Single substitutions in a minibinder against a Burkholderiaceae periplasmic protein

The binder covers a surface of strands, loops and one helical face on its target, a periplasmic protein from Burkholderiaceae. The binder itself is a minibinder of 92 residues.

Target sequence, which may be one domain of the protein: MDCTPIEYRGCELSVIVRHLSGEFVATLLIERPGGVRRAIGPFRAFPTAQAAASYAIEYGKAELDGHLAVRGPRVALSS

Starting binder: SFNGLRPKEKVTFIMPHEGNNYRISVEPHKDPFDPEKELYLLRILRGPGADGKEAGEPLEVYFRVPQSEPLTEDVLKQYIRMYKEIHRVADQ

Predicted starting complex, target first:
Amino acid sequence: MDCTPIEYRGCELSVIVRHLSGEFVATLLIERPGGVRRAIGPFRAFPTAQAAASYAIEYGKAELDGHLAVRGPRVALSS
Amino acid sequence: SFNGLRPKEKVTFIMPHEGNNYRISVEPHKDPFDPEKELYLLRILRGPGADGKEAGEPLEVYFRVPQSEPLTEDVLKQYIRMYKEIHRVADQ
């Protein structure tokens, strides 16, 4: 089902989990203050709702960490 | 004849379906969780002309699609169906 939304980098992340044929599939919702809601998914299926939700949340955090192909090539800023 | 979209750069278009206009964009995408996969990022948003029936808040949905899957009109209709279900659940 859904969980309490969490905040990460100024966005609210929440998850919609559906139970399909004995497996669980999540879709991530991301909302910025004042912005249009976005959904990403559905992701791959998992045997439990918790695993499906955790995967979606981790994906959202990775996206917000500036990464996920935030437009173009990664900046190899190391350090 | 057309066997599906396979763009090398972002393309954006309107697809009418069942009385609504859907703004769709497709572009190549690399998934950092699985960088060896070659994907498209398919974005769908219901565009202008949506009914006023309690449409809820606007929602943009991003699907990750293997580049091996041709994005034909029939496949795009399936993604629009998935969009509608996601929007319905998100509004609950």
């Amino acid at each position: 089902m859904d969980c309490t939304p969490i905040e990460y980098r100024g966005c609210e992340l929440s998850v919609i989990v559906r139970h399909l044929s004995g497996e669980f599939v999540a879709t991530l919702l991301i909302e910025r203050p004042g912005g249009v809601r976005r959904a990403i998914g559905p992701f791959r299926a998992f045997p439990t709702a918790q695993a499906a939700a955790s995967y979606a949340i981790e994906y959202g955090k990775a996206e917000l960490d500036g990464h996920l192909a935030v437009r173009g090539p990664r900046v190899a800023l190391s350090s | 004849s057309f066997n599906g979209l396979r763009p090398k750069e972002k393309v954006t278009f309107i697809m009418p379906h069942e009385g609504n206009n859907y703004r769709i964009s497709v572009e190549p995408h690399k998934d950092p969780f699985d960088p060896e996969k070659e994907l498209y990022l398919l974005r769908i948003l219901r565009g202008p002309g949506a009914d006023g029936k309690e449409a809820g808040e606007p929602l943009e949905v991003y699907f990750r699609v293997p580049q091996s899957e041709p994005l034909t009109e029939d496949v795009l209709k399936q993604y629009i169906r998935m969009y509608k279900e996601i929007h319905r659940v998100a509004d609950q």

All structures and binding outcomes here are computed rather than measured. At the start, the binder's fourth strand makes backbone hydrogen bonds with target Arg37, Ala39 and Gly41, while its loops and first helix cover the surrounding surface. Each candidate makes one substitution in the running best, and only improvements are carried forward.

1. Phenylalanine 33 to leucine alters a binder loop residue lying against the target's helical Tyr55, Glu58, Tyr59 and Ala62. In simulations of the complex, this candidate binds far less favorably than the starting design. Leucine reaches the same residues, while contacts elsewhere rearrange. The broad aromatic ring probably covers this face better than a smaller, branched side chain.

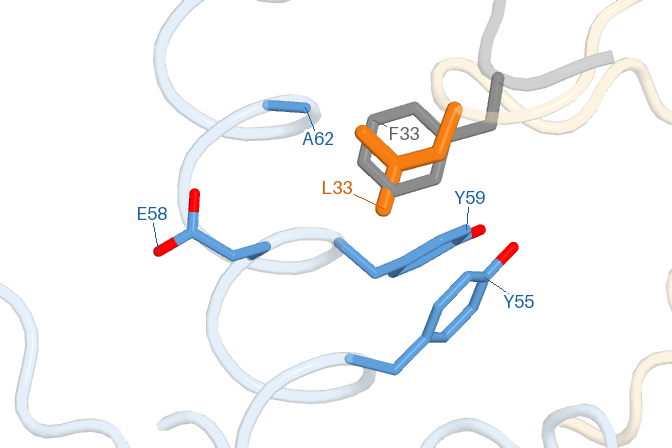
Phenylalanine 33 (gray) to leucine (orange), with target Tyr55, Glu58, Tyr59 and Ala62 in blue. Only one of the repeated predictions is pictured each time, with dashes for its possible hydrogen bonds; the description keeps to bonds found in a majority of the models.

2. Aspartate 31 to phenylalanine changes a residue in the same loop that grazes target Tyr59. The binder's predicted hold is much weaker. The ring rests against target Glu63, and binder Tyr62 gains a hydrogen bond to target Arg38, yet the loop appears to need a small polar residue here.

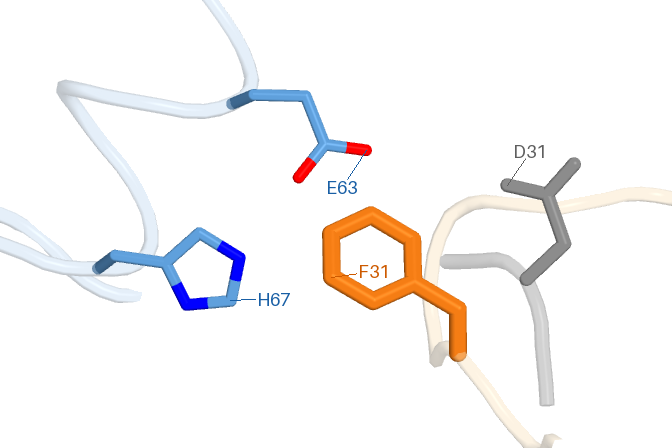
Aspartate 31 to phenylalanine near target Glu63 and His67, with the old binder overlaid on the new pose.

3. Isoleucine 86 to tyrosine enlarges a binder helix residue in light contact with target Ile16, Thr27, Ala39 and Pro42. In short, the prediction is worse binding. Tyrosine hydrogen-bonds to Thr27 and other bonds form, but binder Phe63 and Met82 leave Pro42, and binder Glu85 loses its salt bridge to target Arg18. The added bulk may displace its neighbors.

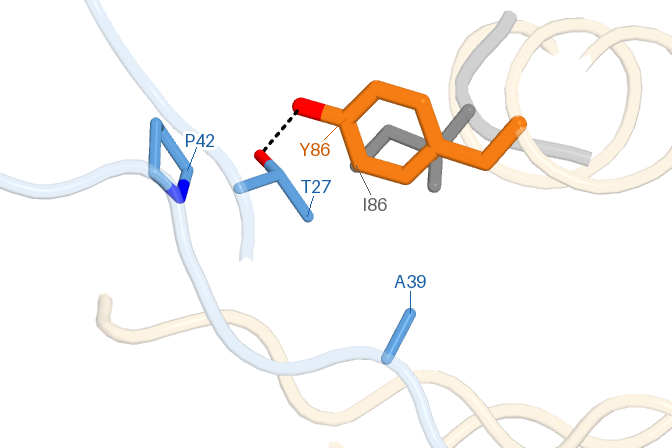
Isoleucine 86 to tyrosine, with target Thr27, Ala39 and Pro42.

4. Leucine 59 to isoleucine reshapes a binder loop residue resting on target Arg37 and Arg38. After the substitution, the modeled binder holds on more loosely than the running best does. The contacts are unchanged and do not explain the loss.

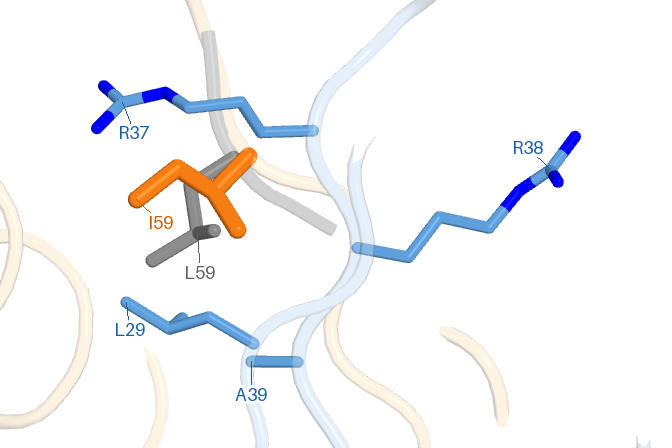
Leucine 59 to isoleucine, with target Leu29, Arg37, Arg38 and Ala39.

5. Glutamate 57 to lysine reverses a charge in the binder loop that pairs with target Arg37 but lies near target Glu31. The prediction flags this candidate as probably tighter, and it becomes the running best. Lysine forms a salt bridge with Glu31 and retains the packing and backbone hydrogen bond with Arg37. Complementing Glu31 apparently outweighs placing a like charge beside the arginine.

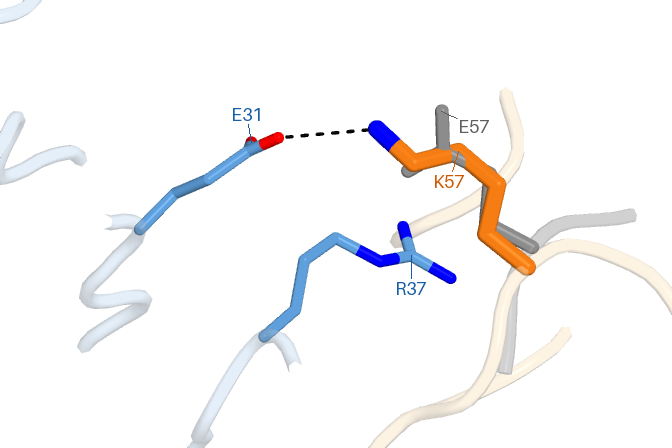
Glutamate 57 to lysine, with target Glu31 and Arg37.

6. Lysine 57 to valine replaces the binder's new partner for target Glu31. In simulations, this candidate binds far less favorably than the running best. Valine preserves the packing and backbone bond with target Arg37, which points to the missing salt bridge as a likely cause.

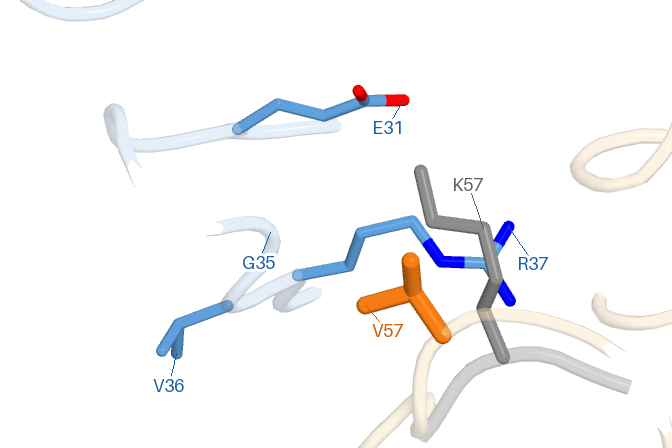
Lysine 57 to valine, with target Glu31, Gly35, Val36 and Arg37.

7. Glutamate 85 to lysine reverses a charge on the binder helix that, in the running best, only brushes target Arg18. The computed hold is much weaker. Lysine finds no lasting contact, and binder Asp31 no longer rests on target Tyr59. Repulsion from Arg18 is a plausible explanation.

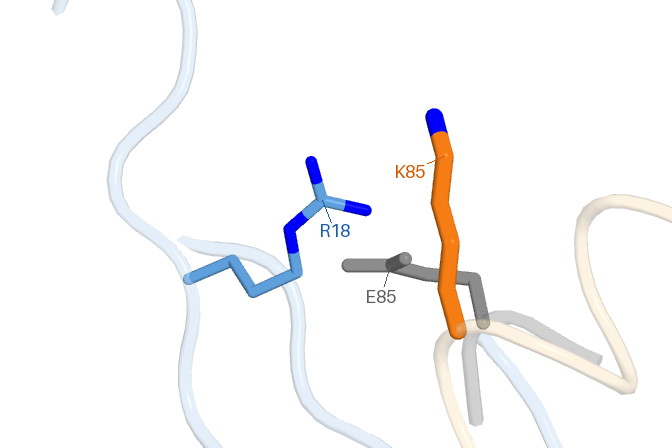
Glutamate 85 to lysine, with target Arg18.

8. Aspartate 34 to glutamate lengthens a binder loop residue with no stable target contact. The prediction, briefly, is better binding, and the substitution is retained alongside Lys57. Glutamate just reaches target Tyr55, a contact too faint to account clearly for the gain.

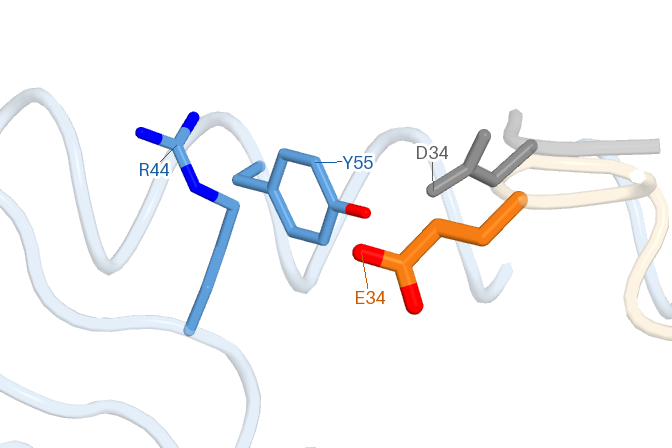
Aspartate 34 to glutamate, with target Arg44 and Tyr55.

9. Aspartate 31 to methionine replaces a binder side chain that now both rests on target Tyr59 and hydrogen-bonds to it. Afterward, the binder is expected to hold on far more loosely. Methionine keeps the packing without the bond, and binder Arg64 leaves target Phe43. As with phenylalanine, a larger hydrophobic group seems a poor replacement for the short carboxylate.

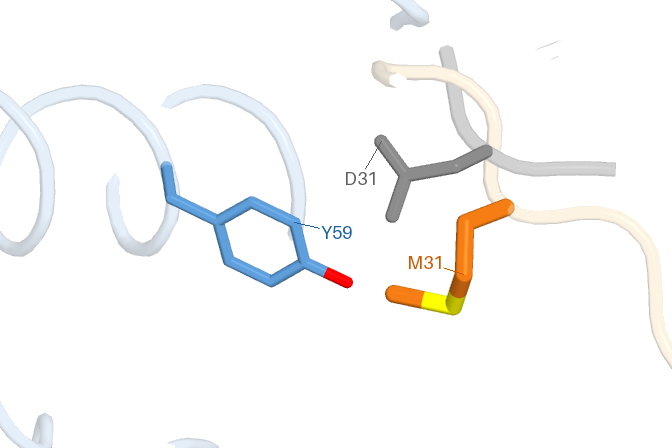
Aspartate 31 to methionine, with target Tyr59.

10. Arginine 64 to glutamate changes a residue of the binder's fourth strand that lies against target Phe43 and Tyr59. The prediction marks it as probably much looser than the running best. Glutamate gives up Phe43 and hydrogen-bonds to Tyr59, while binder Asp31 loses its own bond there. The two carboxylates may compete for the tyrosine hydroxyl.

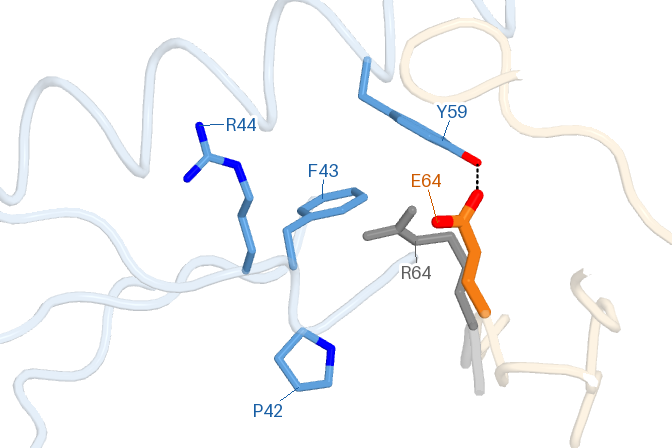
Arginine 64 to glutamate, with target Pro42, Phe43, Arg44 and Tyr59.

11. Lysine 57 to proline puts a rigid residue where the binder loop meets target Glu31 and Arg37. In the simulated complex, binding is less favorable. Proline keeps a backbone bond to Arg37 but loses the salt bridge and packing, and binder Pro58 loses its bond to Arg37. The absent positive charge again probably contributes.

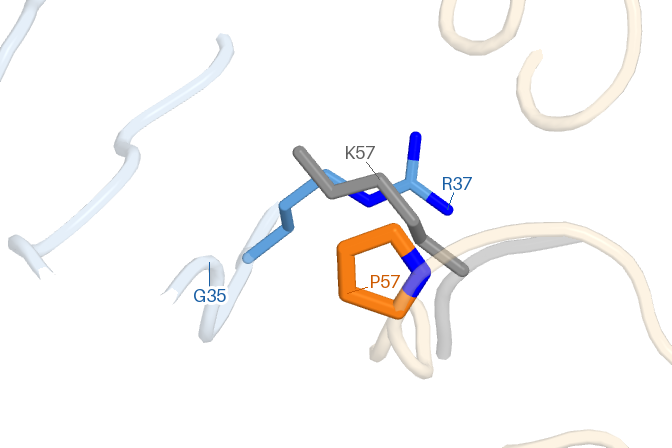
Lysine 57 to proline near target Gly35 and Arg37, with the old binder overlaid on the new pose.

12. Lysine 57 to tyrosine presents a neutral, polar ring to the same target pair, Glu31 and Arg37. The binder's modeled hold is weaker. Tyrosine hydrogen-bonds to Glu31 and lies against Arg37, though binder Pro58 again loses its backbone bond. A neutral hydrogen bond apparently cannot fully replace the charge pair.

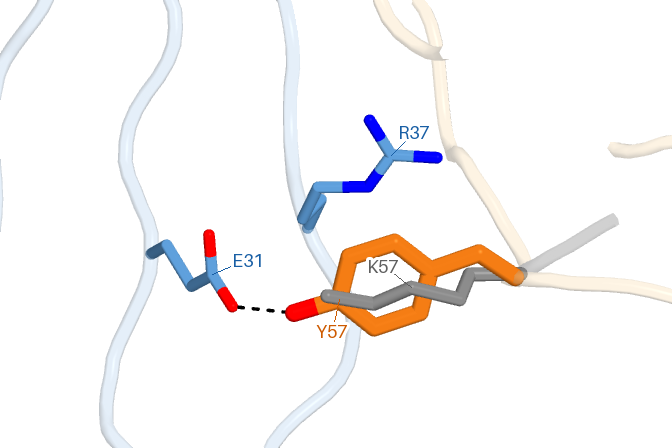
Lysine 57 to tyrosine, with target Glu31 and Arg37.

13. Arginine 64 to tyrosine exchanges the flexible binder side chain on target Phe43 and Tyr59 for a ring. In brief, much worse binding is predicted. Tyrosine meets target Ile40 and hydrogen-bonds to Tyr59, but the pose shifts, parting binder Asp31 from Tyr59 and binder Phe33 from target Tyr55. Both replacements of Arg64 thus sacrifice Phe43 and the Asp31 bond, suggesting a shared cause.

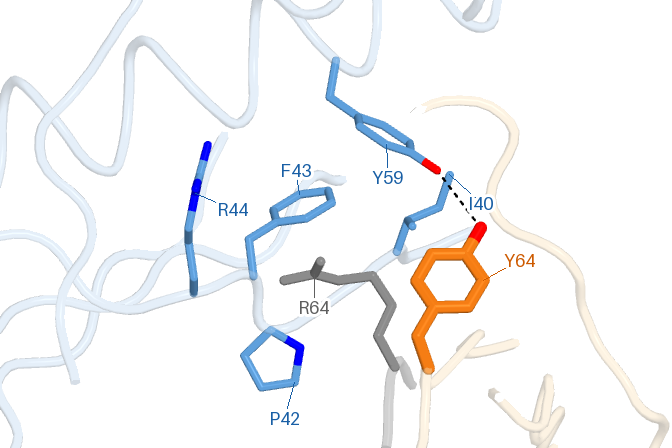
Arginine 64 to tyrosine, with target Ile40, Pro42, Phe43, Arg44 and Tyr59.

14. Glutamate 85 to tryptophan replaces a binder helix residue that now forms a salt bridge with target Arg18. After the substitution, the modeled binder holds on about as tightly as the running best, which keeps its glutamate. Tryptophan lies against target Ile16 and Arg18, so this position seems to accommodate bulk without benefiting from it.

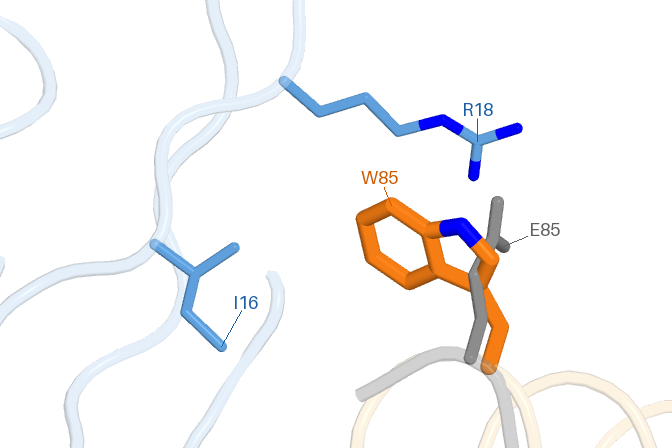
Glutamate 85 to tryptophan, with target Ile16 and Arg18.

15. Methionine 82 to tryptophan enlarges a binder helix residue that sits on target Pro42. The prediction flags this candidate as probably looser. Tryptophan adds contact with target Arg18, and binder Arg64 gains bonds to the target backbone. However, binder Phe63 leaves Pro42, and target Tyr59 loses its Asp31 bond and Arg64 packing. As at position 86, a large ring may unsettle the surrounding fit.

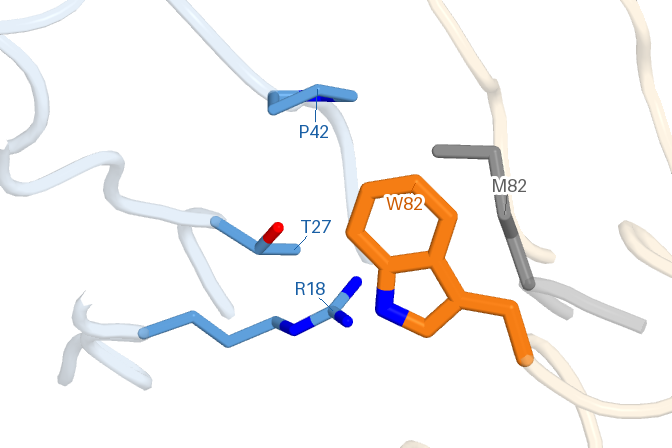
Methionine 82 to tryptophan, with target Arg18, Thr27 and Pro42.

16. Glutamate 85 to glutamine neutralizes the binder's partner for target Arg18. In simulations, the candidate binds about as favorably as the running best and is not retained. Glutamine only skims Arg18. Together with tryptophan and lysine, this suggests that the salt bridge is dispensable but a positive charge is costly.

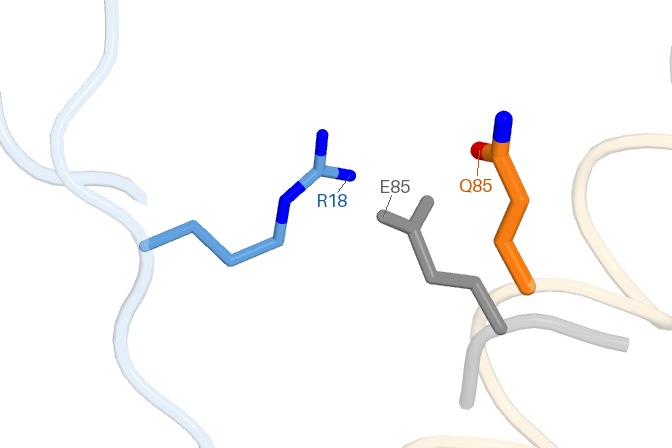
Glutamate 85 to glutamine, with target Arg18.

17. Valine 61 to alanine trims a binder strand residue that rests on target Ala39. The predicted hold is essentially unchanged, and valine stays. Alanine scarcely reaches Ala39, so this side-chain contact probably adds little to the neighboring backbone pairing.

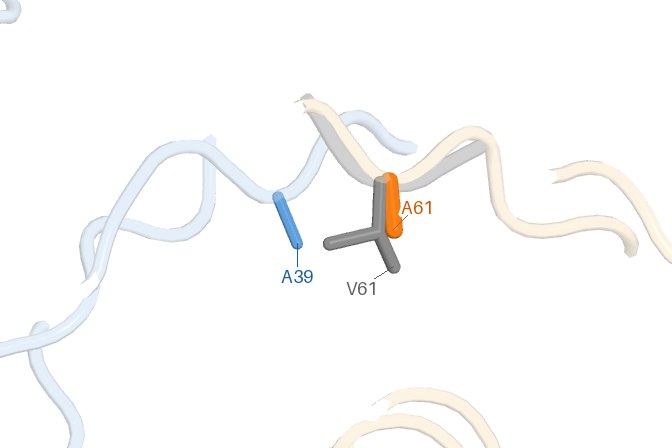
Valine 61 to alanine, with target Ala39.

18. Aspartate 91 to glutamate lengthens a binder helix residue that forms a salt bridge with target Arg37. Put simply, worse binding is expected. Glutamate makes no persistent contact, and binder Lys57 and Pro58 lose their backbone bonds to Arg37. The shorter acid may position the arginine for those partners.

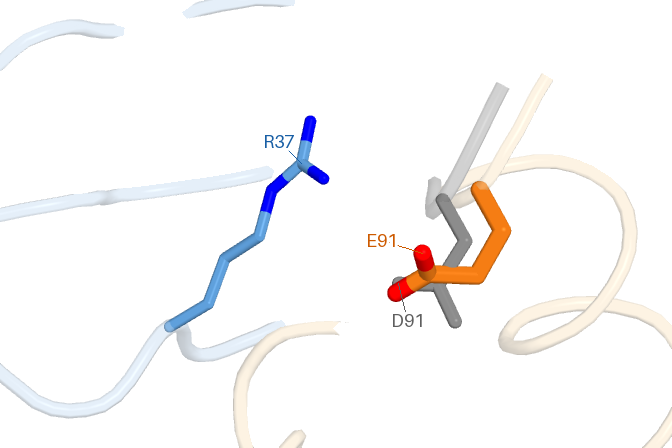
Aspartate 91 to glutamate, with target Arg37.

19. Tyrosine 62 to histidine changes a binder strand residue that lies against target Arg38 and Ile40 and pairs with the backbone of Ala39 and Gly41. After this substitution, the binder is predicted to hold on more tightly, and histidine is kept. It preserves all these contacts, while binder Ile86 loses its packing against target Thr27. The contacts leave the gain unexplained.

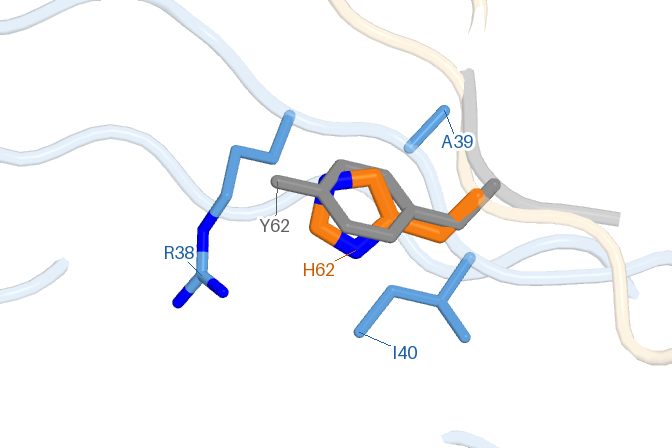
Tyrosine 62 to histidine, with target Arg38, Ala39 and Ile40.

The best design overall combines glutamate 57 to lysine, aspartate 34 to glutamate and tyrosine 62 to histidine. Its interface is modeled with confidence, and its predicted binding is far better than that of the start.

Final binder: SFNGLRPKEKVTFIMPHEGNNYRISVEPHKDPFEPEKELYLLRILRGPGADGKEAGKPLEVHFRVPQSEPLTEDVLKQYIRMYKEIHRVADQ

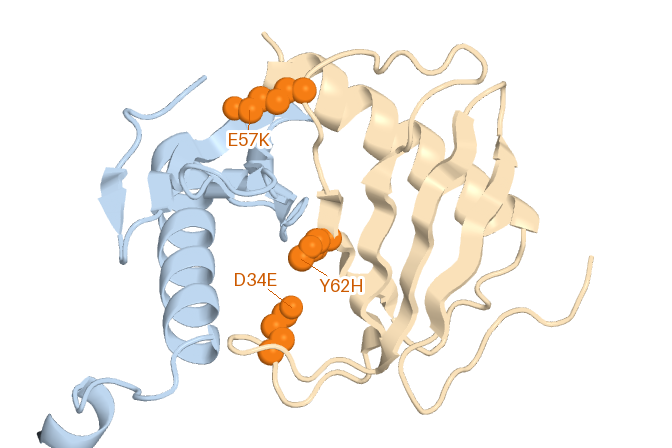
The final complex, with the target pale blue, the binder pale orange and the side chains that differ from the start as orange spheres.

Against this target, the predictions favor a binder strand whose residues 60 and 62 pair with the backbone of target Arg37, Ala39 and Gly41, with histidine preferred over tyrosine at 62. Around target Tyr55, Tyr59 and Phe43, they favor the binder's aromatic Phe33, short hydrogen-bonding Asp31 and long, flexible Arg64, with glutamate rather than aspartate at 34. They also favor a positive Lys57 facing target Glu31, with Leu59 and the short acid Asp91 against target Arg37.

Binder position 61 tolerates alanine, and position 85 tolerates glutamine or tryptophan. The predictions argue against a positive charge at 85, large rings at 82 and 86, hydrophobic replacements at 31, and substitutions at 64 that disturb the bond between binder Asp31 and target Tyr59.